# Reading the interface of a minibinder against YcgR

The surface this binder covers on YcgR, a flagellar brake protein from Xanthomonadaceae, consists mostly of β-strands and their neighboring loops. One strand offers its backbone for pairing, a nearby proline and tyrosine provide a ledge for side chains, and a second patch mixes nonpolar and charged groups.

Target sequence: MSDQTETAATEPVRFDEQEKYLLRHPRDIRQVLQQLIDKRALISGHLSTRGLTFPTALISVDEDDGSLLFDGSASDSINRGIEEAGQLVVCVAQLERVHVQFSLSDCQRTQLDGQVAFRAPIPDRLMRLQRREFFRLRVPVAQPVRCLIPFHVGEEEVKRVEFRVLDISGGGIAVEVPADRPEFRPYREYADCRLLMPEGDALSVRLMVKNVFRQSQPNGRESLRAGCQFTDLPRGADAVIQRYIFRMERLRSARERGVG

Starting binder, 83 residues: MFRFIRLGPKDAKNAIKAIEEAEKVIKKYSKKALKIVKKYIEDISKHTKDPFYIRVYYDKDKNSLLVDIYTKDFSFFIKQYLN

A model of the two together, with the target as the first chain:
């Protein structure tokens, strides 16, 4: 257990190293806050004086009052901490893989639908920081990428199952998983996967499941997307992946500008 | 209405209680979502001692239950439309 590791998506980033990513214009700040509301993003609140964390979410932004509303905690001790004089609540969220961070002060307890909530002034600065080391390409339908992932079937049999790759970067892939695949579970690691690029030989990769997005539809249909990190790439494989990404981005850019 | 549940592995008794509370809330809305969440919690508990957080959110307008599960290194999101 490492409390000092800064690699977790829910941990605050130090502001003094990231000044150029700070938004200061009220309109820009409100736009990001509204995106967090619209997408119902999970926010990790950090009580600065206590080193405690709690999950929350933004409920609304009141532009006329210059205030916002966020959910309280089920923990009474956390709620009392939030409203302590001098308490700073450092909020951390991921908005489509972009680190969003802001601080709330002067939080006032209120209620919404019988549940504890808090009102605070809209922050006067907000950080938007791209956390990804790698550019992520949405795989075009015309230039598909597939991944063969081995699964153990029964006692001794291994079958490689083909999955559609939805996006790819130098650091990993996202795969579309049919809802009837029970084996795609948290923390699973798959050795000897084969990444099938449109051109060239298949790449041997090792994958670790890092996120799972499971969603049903009103008609009962389910979809599952699994984000996987490359934990091992053979020499030269990263170059093959980057060449594919570069080629697809060049093609996309040419189409957007037309032939002229 | 929304409930946020913080789970941590530092106290096994408190962790069990927090998991039971999360399951009680989820069960109120969807037995299908409960089955999925229980499997994810089991997998997480087998593979890490890191604290994890569960967020349960009911979207009244879309009549859907949203469950997020976060650890230091992993995130899982479950959205379940309610019949």
């Amino acid at each position: 257990m490492s409390d000092q590791t800064e690699t977790a998506a829910t941990e605050p980033v130090r502001f003094d190293e990231q000044e150029k990513y700070l938004l200061r214009h009220p309109r820009d700040i409100r736009q990001v806050l509204q995106q967090l509301i619209d997408k119902r993003a999970l926010i990790s609140g950090h009580l600065s004086t206590r080193g405690l964390t709690f999950p929350t979410a933004l409920i609304s932004v009141d532009e006329d009052d210059g205030s916002l509303l966020f959910d309280g905690s089920a923990s009474d001790s956390i709620n009392r901490g939030i409203e302590e004089a001098g308490q700073l609540v450092v909020c951390v969220a991921q908005l489509e893989r972009v680190h969003v961070q802001f601080s709330l002060s002067d939080c006032q307890r209120t209620q919404l639908d019988g549940q504890v909530a808090f009102r605070a002034p809209i922050p006067d600065r907000l950080m938007r920081l791209q956390r990804r080391e790698f550019f992520r390409l949405r795989v075009p339908v015309a230039q598909p990428v597939r991944c063969l992932i081995p699964f153990h079937v029964g006692e001794e049999e291994v079958k490689r199952v083909e999955f559609r790759v939805l996006d790819i970067s130098g650091g990993g892939i996202a795969v579309e998983v049919p809802a009837d695949r029970p084996e795609f579970r948290p923390y699973r690691e798959y050795a000897d996967c084969r990444l099938l690029m449109p051109e060239g030989d298949a790449l041997s990769v090792r994958l670790m499941v890092k996120n799972v997005f499971r969603q049903s539809q009103p008609n009962g249909r389910e979809s599952l997307r699994a984000g996987c990190q490359f934990t091992d790439l053979p020499r030269g494989a990263d170059a093959v992946i980057q060449r594919y990404i570069f080629r697809m981005e060049r093609l996309r850019s040419a189409r957007e500008r037309g032939v002229g | 209405m929304f409930r946020f549940i913080r789970l941590g592995p530092k106290d096994a008794k408190n962790a069990i209680k927090a998991i039971e509370e999360a399951e009680k809330v989820i069960k109120k809305y969807s037995k299908k979502a409960l089955k999925i969440v229980k499997k994810y919690i089991e997998d997480i508990s087998k593979h890490t001692k890191d604290p994890f957080y569960i967020r349960v959110y009911y979207d009244k307008d879309k009549n859907s239950l949203l469950v997020d599960i976060y650890t230091k290194d992993f995130s899982f999101f479950i959205k379940q439309y309610l019949n």

In the starting design, binder strand 4 pairs with the target from K210 to S216, helix 2 lies over target R185, P186 and Y187, and strands 1 to 3 face the patch around target R40, L42 and D71. These structures, like every effect on binding below, come from calculation rather than measurement. Each trial makes one substitution in the parent, meaning the best design so far.

## Trial 1: Y40V

Q: What does Y40V, a smaller side chain in binder helix 2, do?

A: Predicted affinity falls. Y40 rests against target P186 and V212, whereas the valine variant cannot be placed reliably on the target. Valine probably lacks the reach to cover these residues, and its β-branched shape is less suited to a helix.

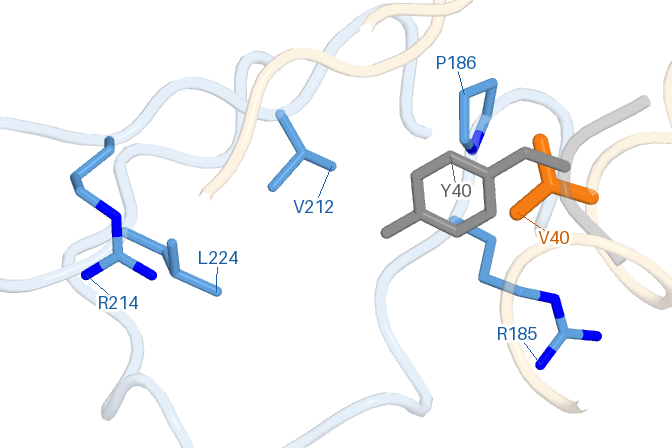
Y40V near target R185, P186, V212, R214 and L224, with the old side chain in gray, the new one in orange and target residues in blue. Each close-up shows one of several predicted models, with close polar atoms joined by dashes; the text goes by what most predictions agree on, which may be fewer bonds.

## Trial 2: T48F

Q: How does T48F, in the binder loop after helix 2, fare?

A: It is strongly disfavored by the calculation. T48 only grazes target Y187, and with phenylalanine no dependable bound arrangement emerges. The loop may lack room for a ring, or may need threonine to hold its shape.

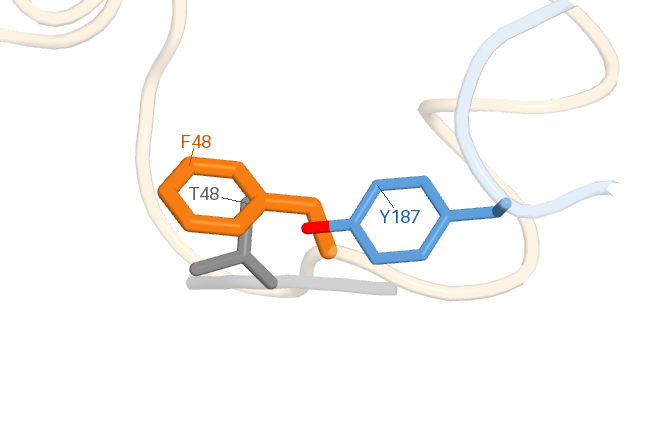
T48F beside target Y187.

## Trial 3: K39D

Q: What follows when K39D reverses a charge on binder helix 2?

A: The variant is predicted to bind worse. K39 lies near target R185, another positive charge, so aspartate looks attractive, yet the variant's position on the target is uncertain. The contacts do not explain this, although aspartate's low helix propensity could contribute.

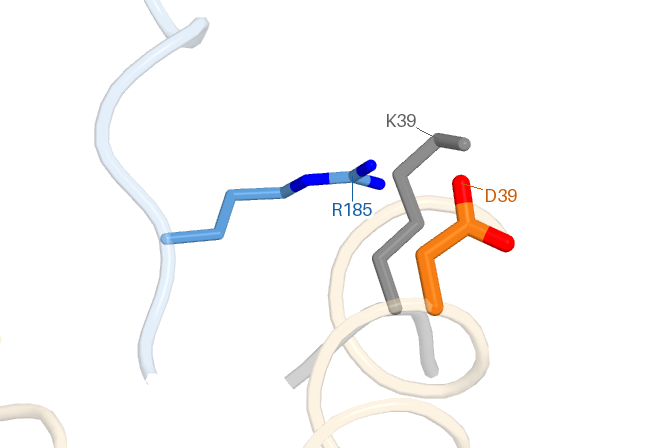
K39D with target R185.

## Trial 4: F2D

Q: How does the binder respond to F2D, which puts an acid near its N-terminus?

A: Predicted affinity falls sharply. F2 makes only glancing contact with target D71 and Q115, and the variant has no trustworthy bound model. Such light contact hardly accounts for the loss, but a negative charge near target D71 may be repelled.

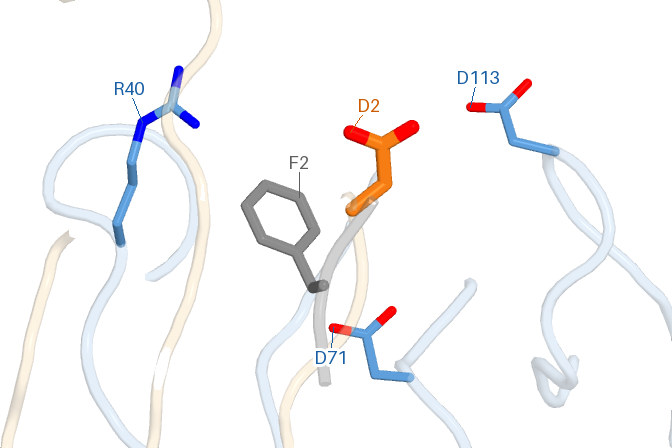
F2D laid onto the parent's pose, with target R40, D71 and D113.

## Trial 5: F4Y

Q: What is the effect of F4Y, which adds a hydroxyl in binder strand 1?

A: Predicted binding is about the same, and the parent stays. F4 nestles against target L42, P55, T56, A57 and D71. In a shifted pose, Y4 meets target I59 and hydrogen-bonds to D71, which also gains a salt bridge from binder R6. The new polar contacts may simply offset the lost packing.

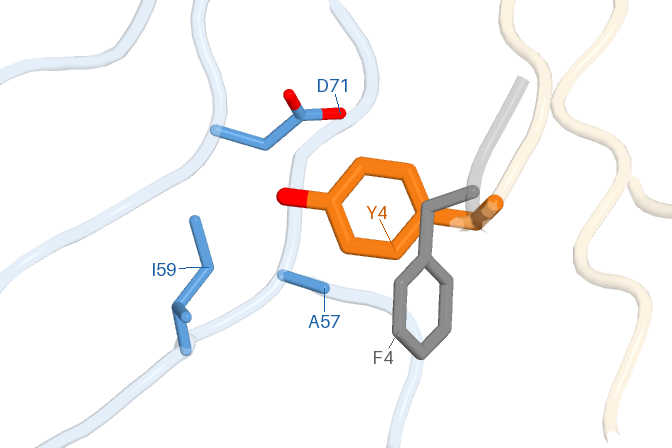
F4Y with the old binder laid onto the new pose, showing target A57, I59 and D71.

## Trial 6: S75T

Q: Does S75T, an extra methyl group in binder strand 4, matter?

A: Yes, it is predicted to weaken binding greatly. The backbone of S75 hydrogen-bonds to those of target K210 and V212, and the threonine variant finds no convincing placement. Threonine normally suits strands, so crowding at this paired position is a plausible cause.

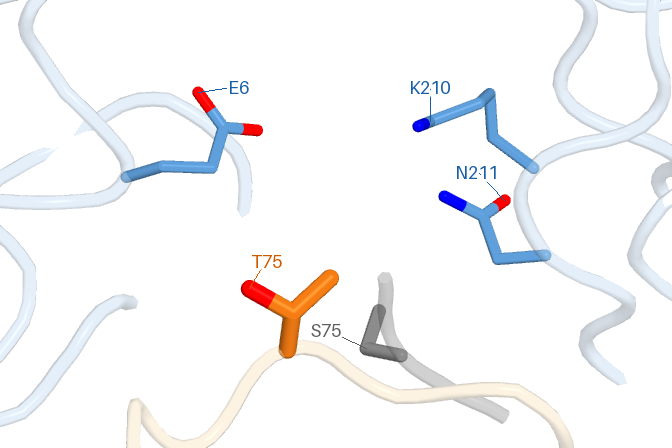
S75T among target E6, K210 and N211.

## Trial 7: D59Q

Q: What happens when D59Q removes a charge from binder strand 2?

A: The modelled interface deteriorates badly. D59 has no persistent target contact, and the variant's binding mode is unresolved, so direct contacts offer no explanation. The aspartate might support the binder's fold or its charge balance.

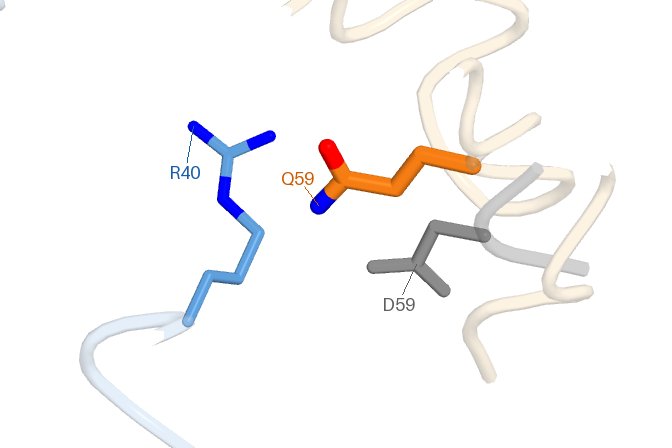
D59Q shown with target R40.

## Trial 8: F77W

Q: How does F77W, a larger aromatic in binder strand 4, compare with the parent?

A: Predicted affinity hardly moves, so the substitution is not kept. Like phenylalanine, tryptophan lies against target F213 and pairs through its backbone with V212 and R214. As the pose shifts, binder R6 gains a salt bridge to target D71, while binder D43 loses its bridge to target R185 and binder I78 leaves target R214. These changes appear to cancel.

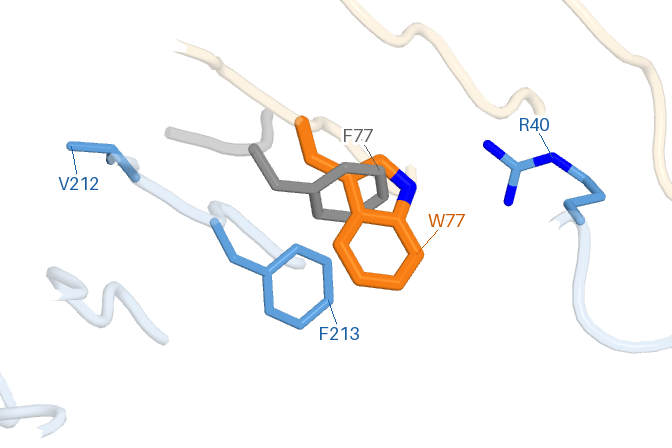
F77W with target R40, V212 and F213.

## Trial 9: I78Q

Q: What comes of I78Q, a polar replacement in binder strand 4?

A: This variant is predicted to bind far worse. I78 leans on target R214, and with glutamine the complex is poorly defined. Trial 8 loses that same contact at no net cost, so isoleucine may matter more for stabilizing the binder's own strand.

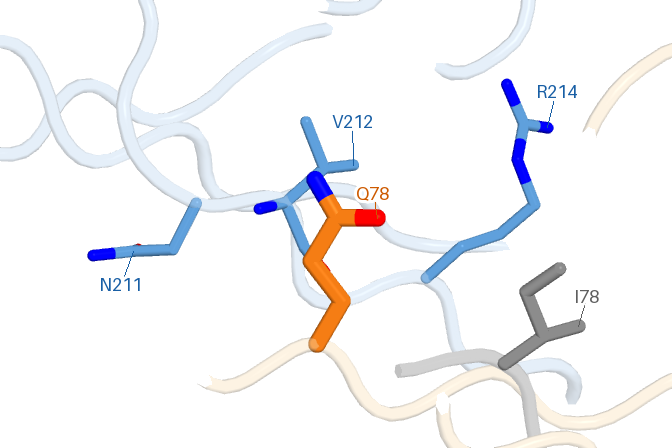
I78Q laid onto the parent's pose, with target N211, V212 and R214.

## Trial 10: D59S

Q: How does D59S, a small neutral residue in binder strand 2, perform?

A: The calculation heavily disfavors it. D59 has no regular partner on the target, yet the serine variant cannot be positioned with confidence. Since both glutamine and serine fare badly, the negative charge itself may matter, perhaps through longer-range attraction to target R40.

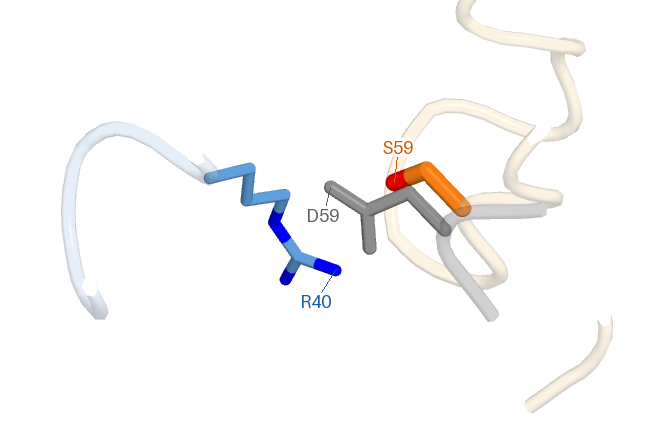
D59S laid onto the parent's pose, with target R40.

## Trial 11: F77Q

Q: What does F77Q, trading a ring for an amide in binder strand 4, bring?

A: Predicted affinity rises greatly, and this variant becomes the parent. Q77 keeps the backbone bonds to target V212 and R214 and still touches F213. The pose shifts, taking binder I78 off target R214, while binder R6 settles against target D71, forms a salt bridge with it and hydrogen-bonds to the backbone of target V116.

A flexible side chain may let the binder seat better than either aromatic does. The salt bridge alone is unlikely to explain the gain, since it also appears in trials 5 and 8.

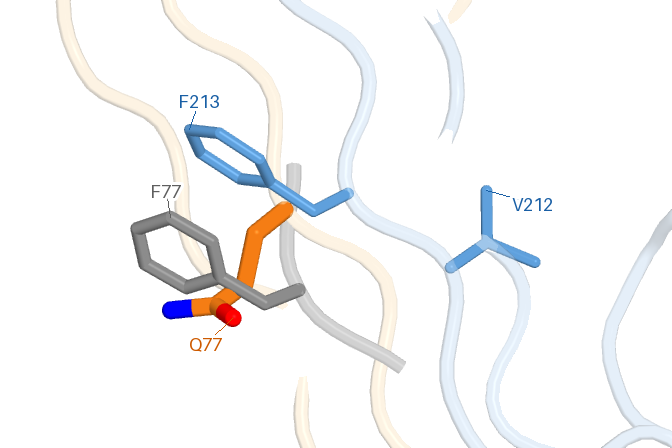
F77Q beside target V212 and F213.

## Trial 12: Y70K

Q: With F77Q in place, what does Y70K in binder strand 3 do?

A: It is predicted to weaken binding. Both side chains contact target L42, and the pose shifts to return binder I78 to target R214. Lysine is probably a poorer partner for leucine than an aromatic ring is, and it brings positive charge near target R40.

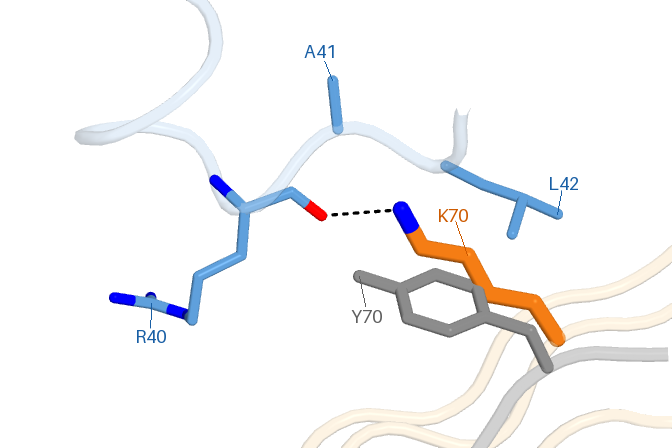
Y70K near target R40, A41 and L42.

## Trial 13: S75E

Q: How does S75E, which places an acid in binder strand 4, turn out?

A: Predicted affinity falls steeply. In this parent, S75 hydrogen-bonds to target N211. Glutamate keeps the backbone pairing with target K210 and V212 but merely presses against N211.

The binder shifts, and its R6 loses hold of target D71 and V116. New contacts from binder Y40, I44 and R55, to target F184, Y187 and D71 respectively, do not compensate. Together with S75T, this suggests that the position needs a very small side chain.

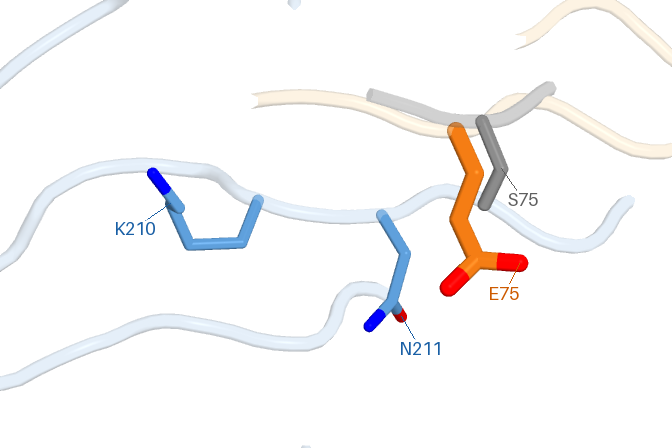
S75E with target K210 and N211.

## Trial 14: F74V

Q: What results from F74V, which trims a side chain in the binder loop before strand 4?

A: The modelled interface improves, and F74V joins F77Q in the parent. F74 contacts target P186, Y187, M208, V209 and K210, while valine retains only P186, Y187 and K210. Elsewhere, binder Y40 gains a hydrogen bond to the backbone of target F184, and binder I78 regains target R214. Less bulk here may allow neighboring parts of the binder to fit more closely.

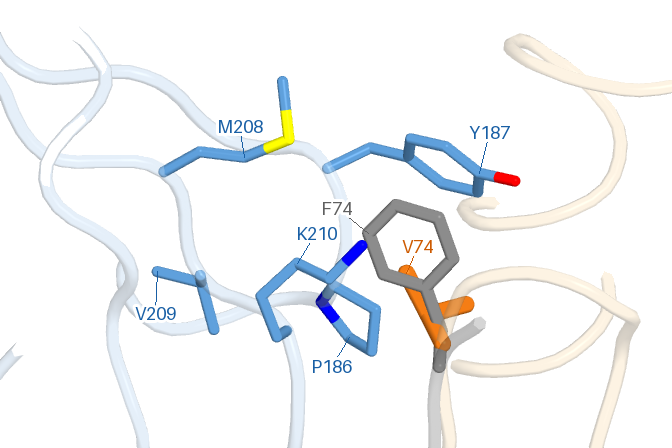
F74V among target P186, Y187, M208, V209 and K210.

## Trial 15: L7G

Q: What changes when L7G removes a side chain from binder strand 1?

A: Predicted binding stays about level, and the parent is retained. L7 just brushes target Q115, and glycine makes no lasting contact. The pose shifts and binder R6 loses its salt bridge to target D71, again suggesting that this bridge is not decisive by itself.

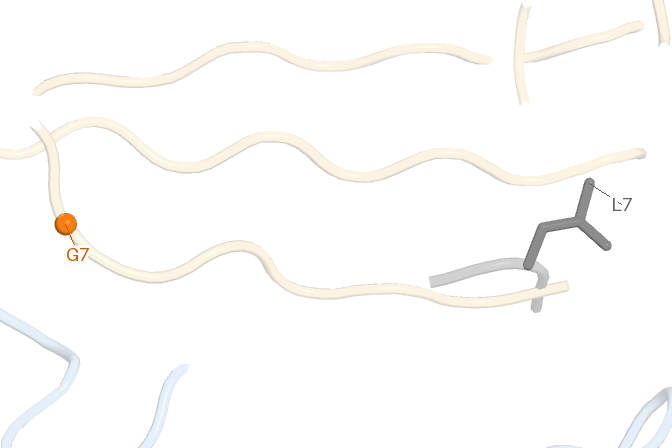
L7G with the old binder laid onto the new pose and no target residue close enough to draw.

## Trial 16: I44T

Q: How does I44T, a smaller and more polar residue in binder helix 2, fare?

A: It is predicted to bind much worse, so the parent stands. I44 sits against target P186, whereas threonine contacts Y187 instead, and binder F2 loses touch with target L112. The proline ring likely needs the nonpolar cover that isoleucine supplies.

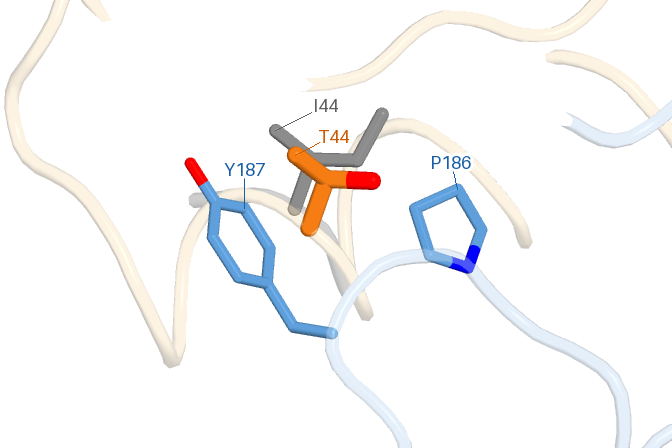
I44T beside target P186 and Y187.

## What the target wants from a binder

The best design overall is F77Q+F74V, which is predicted to bind far better than the start and has a confidently modelled interface.

Its sequence: MFRFIRLGPKDAKNAIKAIEEAEKVIKKYSKKALKIVKKYIEDISKHTKDPFYIRVYYDKDKNSLLVDIYTKDVSFQIKQYLN

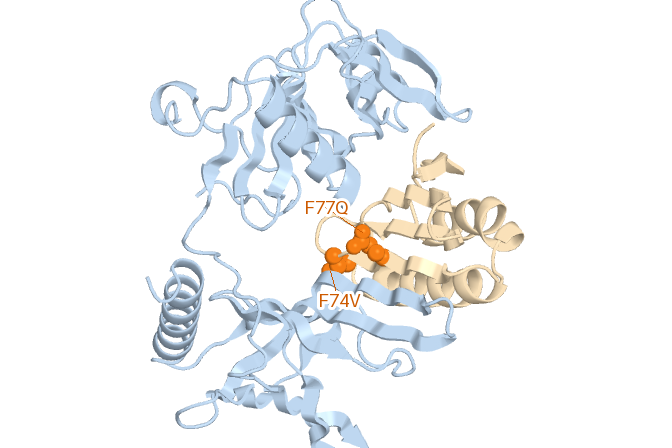
The whole final complex, with the target in pale blue, the binder in pale orange and the side chains of F77Q+F74V as orange spheres.

The predictions favor a binder strand that pairs with target K210, V212, R214 and S216 through the backbone of binder positions 75, 77, 79 and 81. Among the residues tried, they prefer a small serine at 75, able to hydrogen-bond to target N211, glutamine over an aromatic at 77, nonpolar isoleucine at 78, and compact valine at 74 in the preceding loop.

Beside that strand, they favor substantial hydrophobic cover, with binder Y40 and I44 over target P186 and binder Y70 against target L42. The final model also has salt bridges from binder R6, K32, D43 and D68 to target D71, E222, R185 and R40 respectively, though no trial substitutes these residues. Binder positions 4 and 7 tolerate the changes tried.

The calculations argue against enlarging binder S75 or T48, shrinking Y40 or I44, placing lysine at 70 or glutamine at 78, and putting aspartate at 2 or 39. They also favor keeping binder D59, a reminder that a residue with no steady contact can still matter to predicted binding.